Side-chain substitutions in a nanobody against a Streptomyces recombinase

The target is a resolvase/invertase-type recombinase catalytic domain-containing protein from Streptomyces.

Target sequence: MTNQELPLIYGYMRVPRSHTDEELLALERGLQRFAASEGYQYATTFQEFVPGCTGAFGALVAELTRVGGRHVVVPTIDHLALHPLLQVHMLAKLELDAGAEVFEVVES

Starting nanobody, numbered sequentially along the chain: QLQLVESGGGLVQAGGSMRLSCAASGTFSINVMGWHRQAPGKQRELVAKINGSTADYDDSVKGRFTISRDNTKNTVYLQMNSLKVEDTAVYYCAAVLGRRSYKMYWGQGTQVTVSS

Structure prediction before any mutation:
Amino acid sequence: MTNQELPLIYGYMRVPRSHTDEELLALERGLQRFAASEGYQYATTFQEFVPGCTGAFGALVAELTRVGGRHVVVPTIDHLALHPLLQVHMLAKLELDAGAEVFEVVES
Amino acid sequence: QLQLVESGGGLVQAGGSMRLSCAASGTFSINVMGWHRQAPGKQRELVAKINGSTADYDDSVKGRFTISRDNTKNTVYLQMNSLKVEDTAVYYCAAVLGRRSYKMYWGQGTQVTVSS
């Protein structure tokens, strides 16, 4: 009983070009603090740099599927998408493809 | 945990109407409720969703389907009018919980078959 592995959690965040390195690090530290406080092992962060693109989201889904991961954390739900219909679409894709759920660090 | 119980499916002739119901069990705060459908050999697709009083529809059902929610019962309805053969699918109720945890829950699905 000395080897109890915590479930993995993956970070996902959109990164506007206007953000400084300090601001990016602060967002990622927030995800890591959430993982520690909620009993998860933080795996890695997937970052989306180009507005409107979902390449990093696709890579996130692929990684979750590969390892059987079930947990994602974002700074806020708007990091998935700004449009509510697209948010639901992406939540559905995470659940259907990987069985994964999304946590927000900050309540909206 | 959260359970979604669908009812109302079945067989209907083209041009007919059908009403689906989905009740959510428990005391959970449900943010969004909606309906998805999956036809044979196709991916599950969003049909309609409702968040508060705001409803959104897939273009293929606009003007024919109406989603509504009974705030006192955590129950969502899908009124389907002018049904077409291509509406034939398994319809799944869906709900998104909470404000910090965005987990999507699904019902077991109910078959809707539209015959010509």

None of these binders has been made or tested; all structures and binding effects are predictions.

The first step assesses Y102D/K103P, in the binder's CDR3 loop; the variant is predicted to bind less strongly than the starting design. Binder Tyr102 rests against target Ile77, Leu91 and Glu104, hydrogen-bonds to that glutamate and pairs its backbone with target Val102, while binder Lys103 lies against target Glu101. The variant cannot be placed reliably, and the two mutations' effects cannot be separated. The start remains the working design.

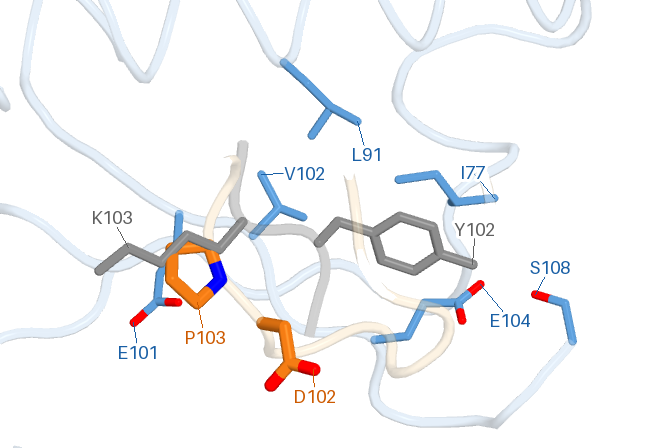
Y102D/K103P laid onto the earlier pose near target Ile77, Leu91, Glu101 and Glu104, with old side chains gray, new ones orange and target residues blue. Throughout, dashed lines are the polar contacts of just the one model drawn; the description keeps to bonds found in a majority of the models.

Y102P is expected to weaken binding. Again no dependable pose emerges. Proline lacks both the aromatic ring and a backbone amide hydrogen, so it plausibly compromises the packing as well as the pairing with target Val102.

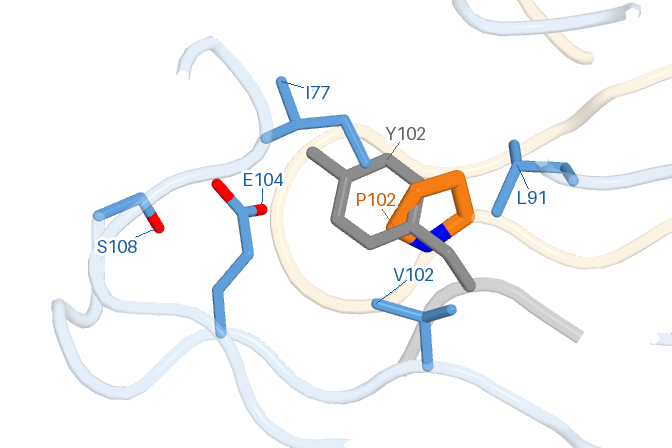
Y102P with target Ile77, Leu91, Val102 and Glu104.

Against the target, Y102F makes for an essentially unchanged binder in the prediction. Phenylalanine keeps the packing and backbone pairing, adds contact with target Val102 and gives up the hydrogen bond to target Glu104. The hydroxyl therefore seems dispensable, although the working design keeps tyrosine.

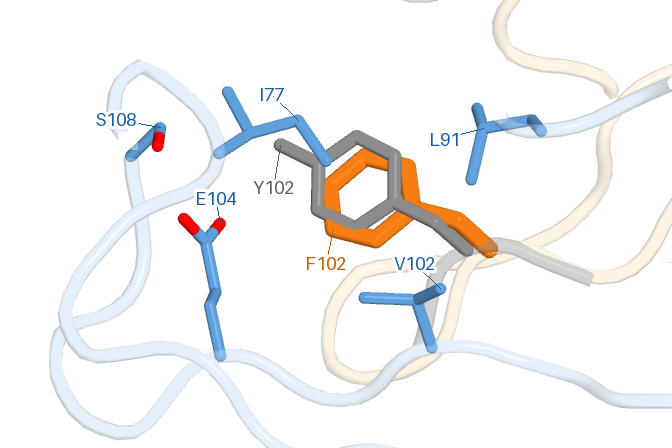
Y102F beside target Ile77, Leu91, Val102 and Glu104.

For the CDR2 variant N51E/T54R, the computed affinity holds steady. Neither original residue touches the target consistently; Glu51 stays clear too, and Arg54 only grazes target Pro84. A salt bridge appears between binder Arg100 and target Glu38 without evident benefit, and the pair is not retained.

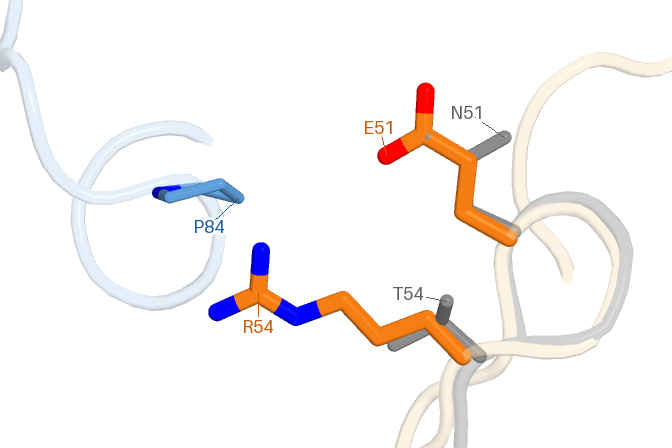
N51E/T54R with target Pro84.

The prediction for R99H/M104N, in CDR3, is a setback. Binder Arg99 only brushes target Glu104 and Ser108, whereas binder Met104 sits against Ala92 and Glu95 on a target helix. A short, polar asparagine may cover that surface poorly, but the variant's pose is uncertain and neither mutation is isolated.

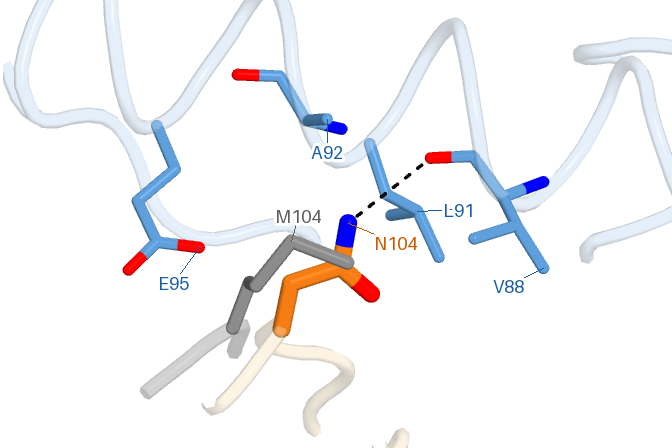
M104N with target Val88, Leu91, Ala92 and Glu95.

The next step assesses S101M/Y102W, which is modelled to bind about as strongly as the working design. Binder Ser101 hydrogen-bonds to Glu101 and touches Phe103 on a target strand; methionine lies against both but loses the bond. Tryptophan preserves the tyrosine's interactions and adds packing with target Val102, while binder Met104 reaches target Val88. There appears to be room for the extra bulk, but the pair is not adopted.

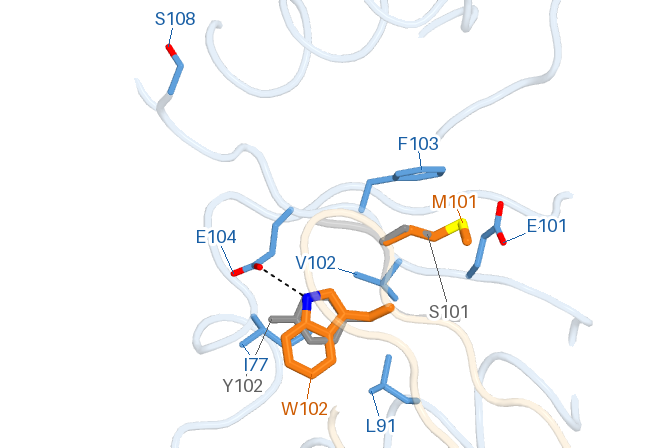
S101M/Y102W with target Ile77, Leu91 and Glu101 through Glu104.

R100S/Y102A is expected to weaken binding. In CDR3, Arg100 hydrogen-bonds to the backbone of target Glu104 and leans on target Glu107. The variant has no trustworthy pose. Alanine is probably too short to reach target Ile77 and Leu91, though losing the arginine may also contribute.

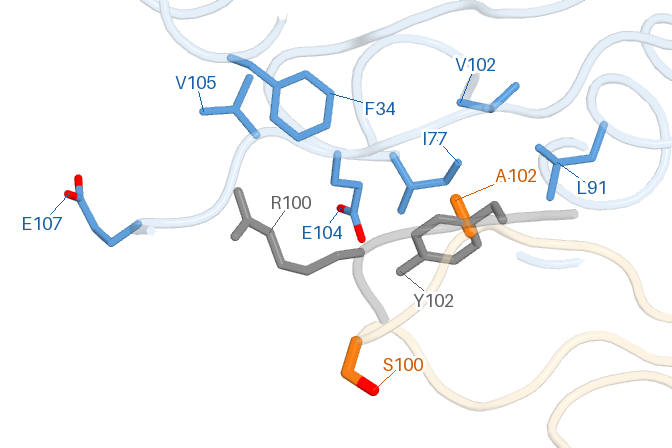
R100S/Y102A with target Ile77, Leu91, Glu104 and Glu107.

Against the target, V32L/N51E makes for a better predicted binder. In CDR1, Val32 scarcely reaches target Val88, whereas the longer leucine settles against it. Binder position 51 has no lasting contact before or after. Improved hydrophobic packing is a reasonable inference, although leucine is never tried alone. Both mutations enter the working design.

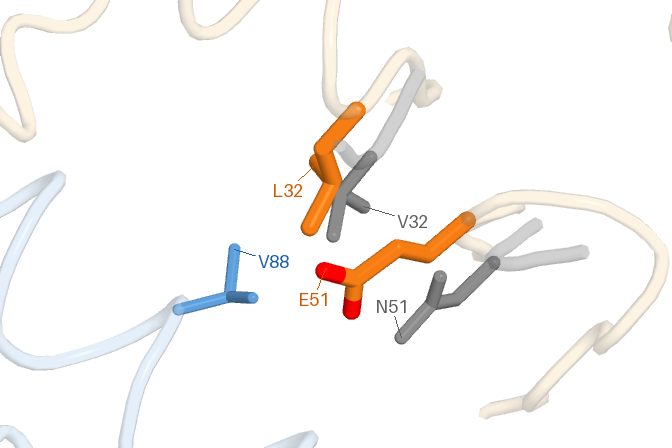
V32L/N51E with target Val88.

For the Y102R variant, the modelled affinity holds steady. Arginine still meets target Ile77 and Leu91, keeps the backbone pairing and forms a salt bridge with target Glu104. Its long hydrocarbon stem apparently stands in for the ring. Binder Lys103 also gains a salt bridge to target Glu95, but with no net advantage, tyrosine stays.

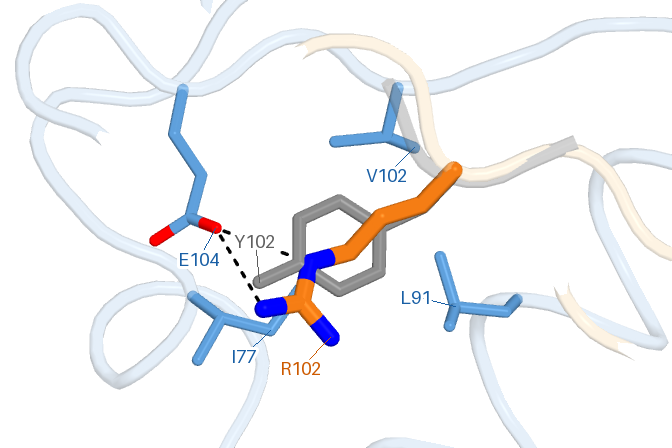
Y102R with target Ile77, Leu91, Val102 and Glu104.

The prediction for R99G is an improvement. Binder Arg99 merely skims target Glu104, and glycine makes no steady contact, but the salt bridge from binder Lys103 to target Glu95 appears. Glycine may let CDR3 settle more favorably; the bridge alone is a doubtful explanation, since it brings no net gain with Y102R. R99G is carried forward.

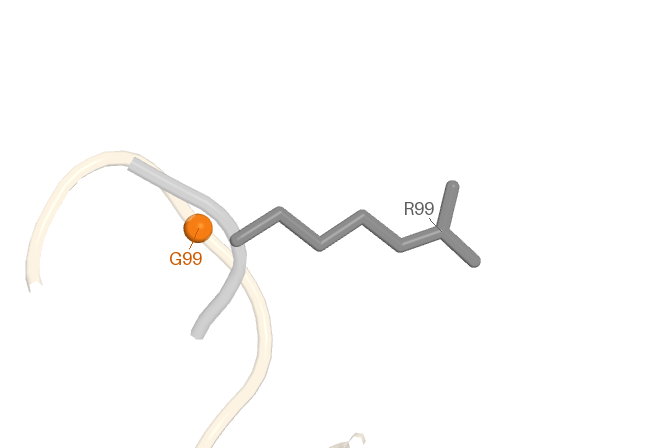
R99G, with no target residue near enough to show.

S101R/M104Y is assessed next and is predicted to bind far less strongly than the working design. Arg101 replaces serine's hydrogen bond to target Glu101 with a salt bridge. Tyr104 adds target Val88 to methionine's contacts with Leu91, Ala92 and Glu95, and binder Arg100 reaches target Phe34, but binder Lys103 loses its salt bridge. The bulkier pair may strain the loop, although the contacts do not explain so large a decline.

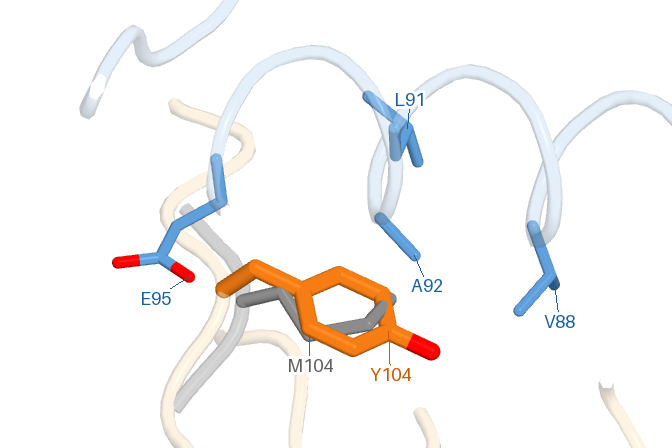
M104Y beside target Val88, Leu91, Ala92 and Glu95.

S101T/Y102E is expected to weaken binding greatly, and the variant cannot be positioned with confidence. In the working pose, glutamate would bring negative charge beside the target's nonpolar Ile77 and Leu91 and acidic Glu104. That mismatch is a plausible cause, though threonine may also disturb serine's contacts along the strand.

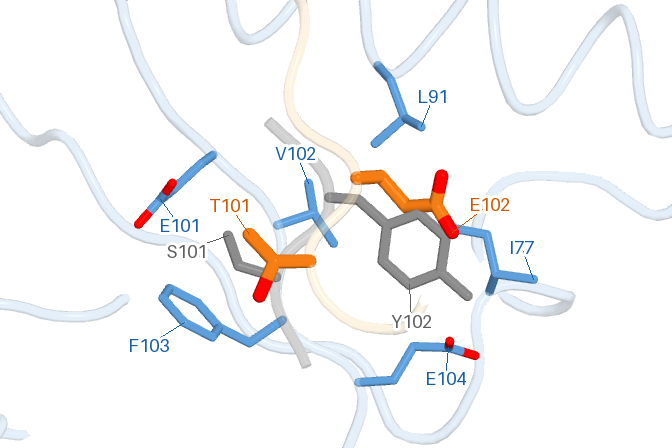
S101T/Y102E with target Ile77, Leu91 and Glu101 through Glu104.

Against the target, R100K/S101N makes for a binder of much the same predicted strength. Lys100 keeps arginine's salt bridge to target Glu38 and backbone bond to target Glu104, adding a bridge to target Glu107. Asn101, like serine, hydrogen-bonds to target Glu101 and touches Phe103. These conservative exchanges seem to preserve the existing chemistry, and the working design is unchanged.

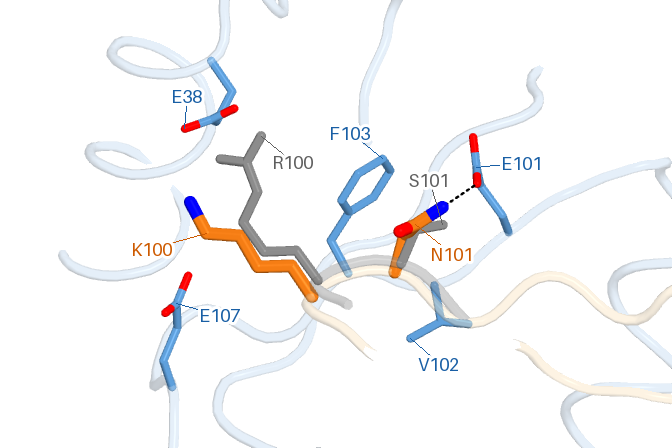
R100K/S101N with target Glu38, Glu101, Phe103 and Glu107.

For the Y102I variant, the computed affinity declines. Isoleucine retains the backbone pairing and contacts with target Leu91, Val102 and Glu104, but loses target Ile77 and the hydrogen bond to Glu104. Since phenylalanine manages without that bond, reach is the likelier problem: every tolerated residue here touches Ile77.

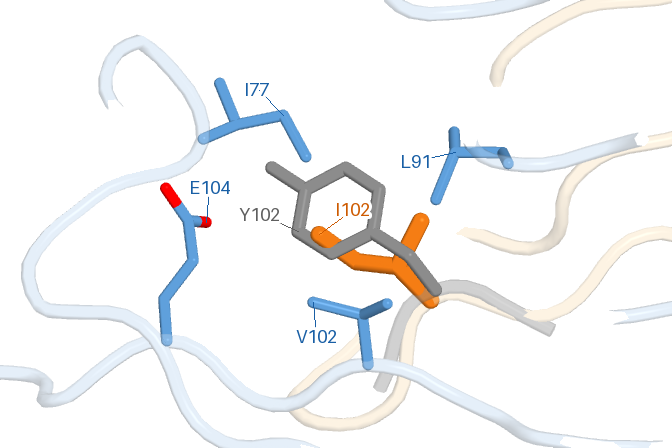
Y102I with target Ile77, Leu91, Val102 and Glu104.

The prediction for R100K/K103N is a large setback. Lys100 keeps the bridge to target Glu38 but lacks the backbone bond to target Glu104. Asn103 hydrogen-bonds to target Glu101 and removes a positive charge near target Arg70, yet forfeits the bridge to target Glu95. Because R100K is tolerated alongside S101N, suspicion falls on K103N, though it is not isolated.

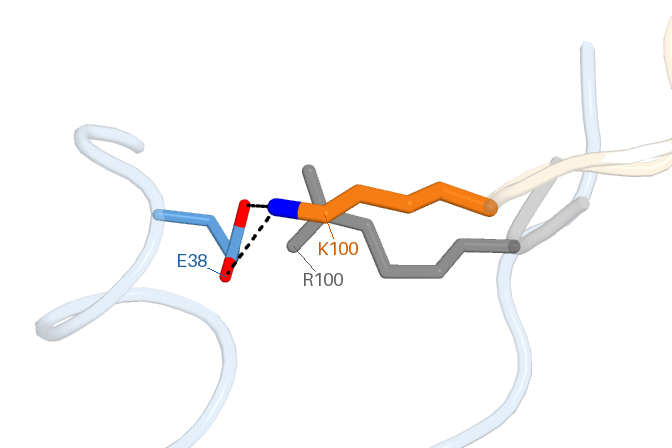
R100K with target Glu38.

The following step assesses D56Y, in CDR2; the variant is modelled to bind less strongly than the working design. Aspartate lies against target Leu85, and tyrosine extends the contact to target Pro84. Meanwhile binder Lys103 loses its bridge to target Glu95, suggesting that accommodating the ring may shift the interface elsewhere.

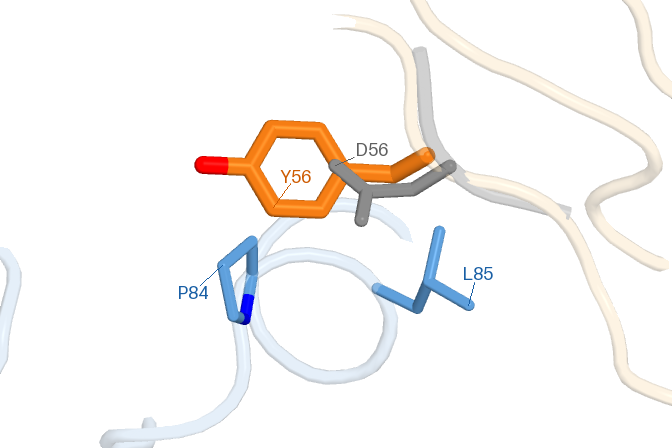
D56Y with target Pro84 and Leu85.

L97P, in CDR3, is expected to improve binding. Neither residue consistently touches the target, and binder Tyr102 actually loses its packing against target Val102, so contacts do not explain the gain. Proline may restrain the loop in a suitable shape. It joins the working design.

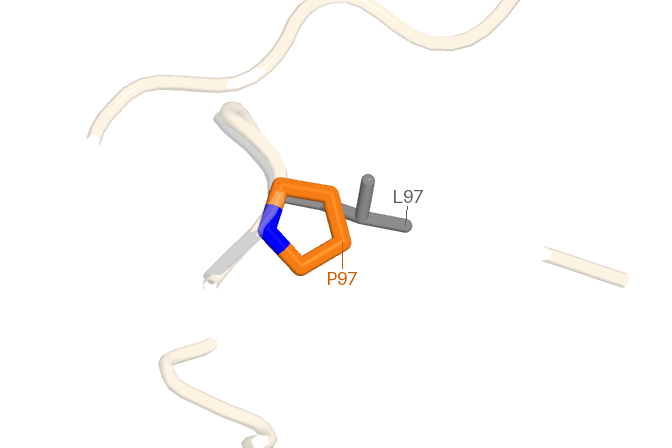
L97P, with no target residue close enough to draw.

Against the target, G98I/R100K makes for a better predicted binder. Position 98 of CDR3 remains without steady contact, while Lys100 loses arginine's bridge to target Glu38 and only brushes target Phe103. Binder Ser101 gains packing against target Glu101. A change in loop shape is possible, but neither mutation can be credited separately. Both are kept.

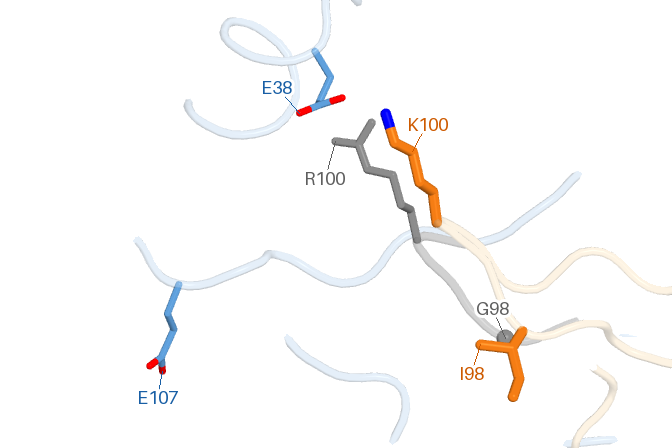
G98I/R100K with target Glu38 and Glu107.

The best design overall carries V32L/N51E/L97P/G98I/R99G/R100K. It is predicted to bind far better than the start, with a confidently modelled interface.

Final sequence: QLQLVESGGGLVQAGGSMRLSCAASGTFSINLMGWHRQAPGKQRELVAKIEGSTADYDDSVKGRFTISRDNTKNTVYLQMNSLKVEDTAVYYCAAVPIGKSYKMYWGQGTQVTVSS

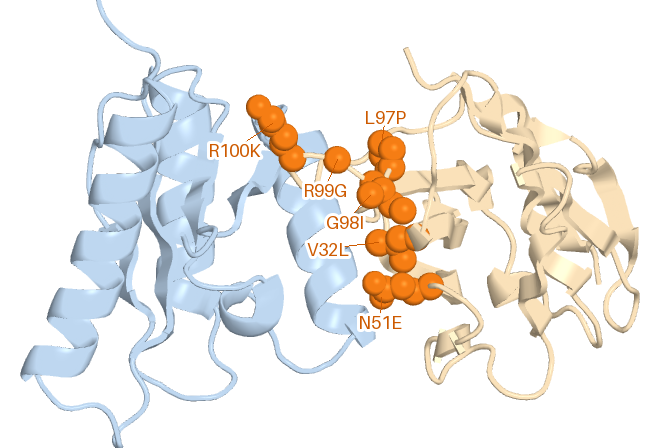
The final complex, with the target pale blue, the binder pale orange and side chains that differ from the start as orange spheres.

The predictions favor a binder that pairs CDR3 with the target strand at Val102 and covers the neighboring, largely nonpolar helix. Binder position 102 is best served by a side chain that reaches target Ile77 and Leu91: an aromatic residue or arginine. Proline and isoleucine fare worse there, as do double mutants containing alanine or an acidic residue. Binder position 101 accepts serine and, in the pairs tried, asparagine or methionine. Binder Lys103 and Met104 are best retained, since every pair that replaces either loses predicted affinity.

Along the helix, the favored design places binder Leu32, Leu46 and Lys49 against target Val88, and binder Asp56, preferred to tyrosine, against target Leu85. From the framework, Arg44 and Trp106 cover target Leu96, with the tryptophan also hydrogen-bonding to target Glu95. The predictions further favor Pro97, Ile98, Gly99 and Lys100 in a stretch of CDR3 that hardly meets the target, perhaps for the shape they give the loop. They do not reliably reward added bulk or extra salt bridges.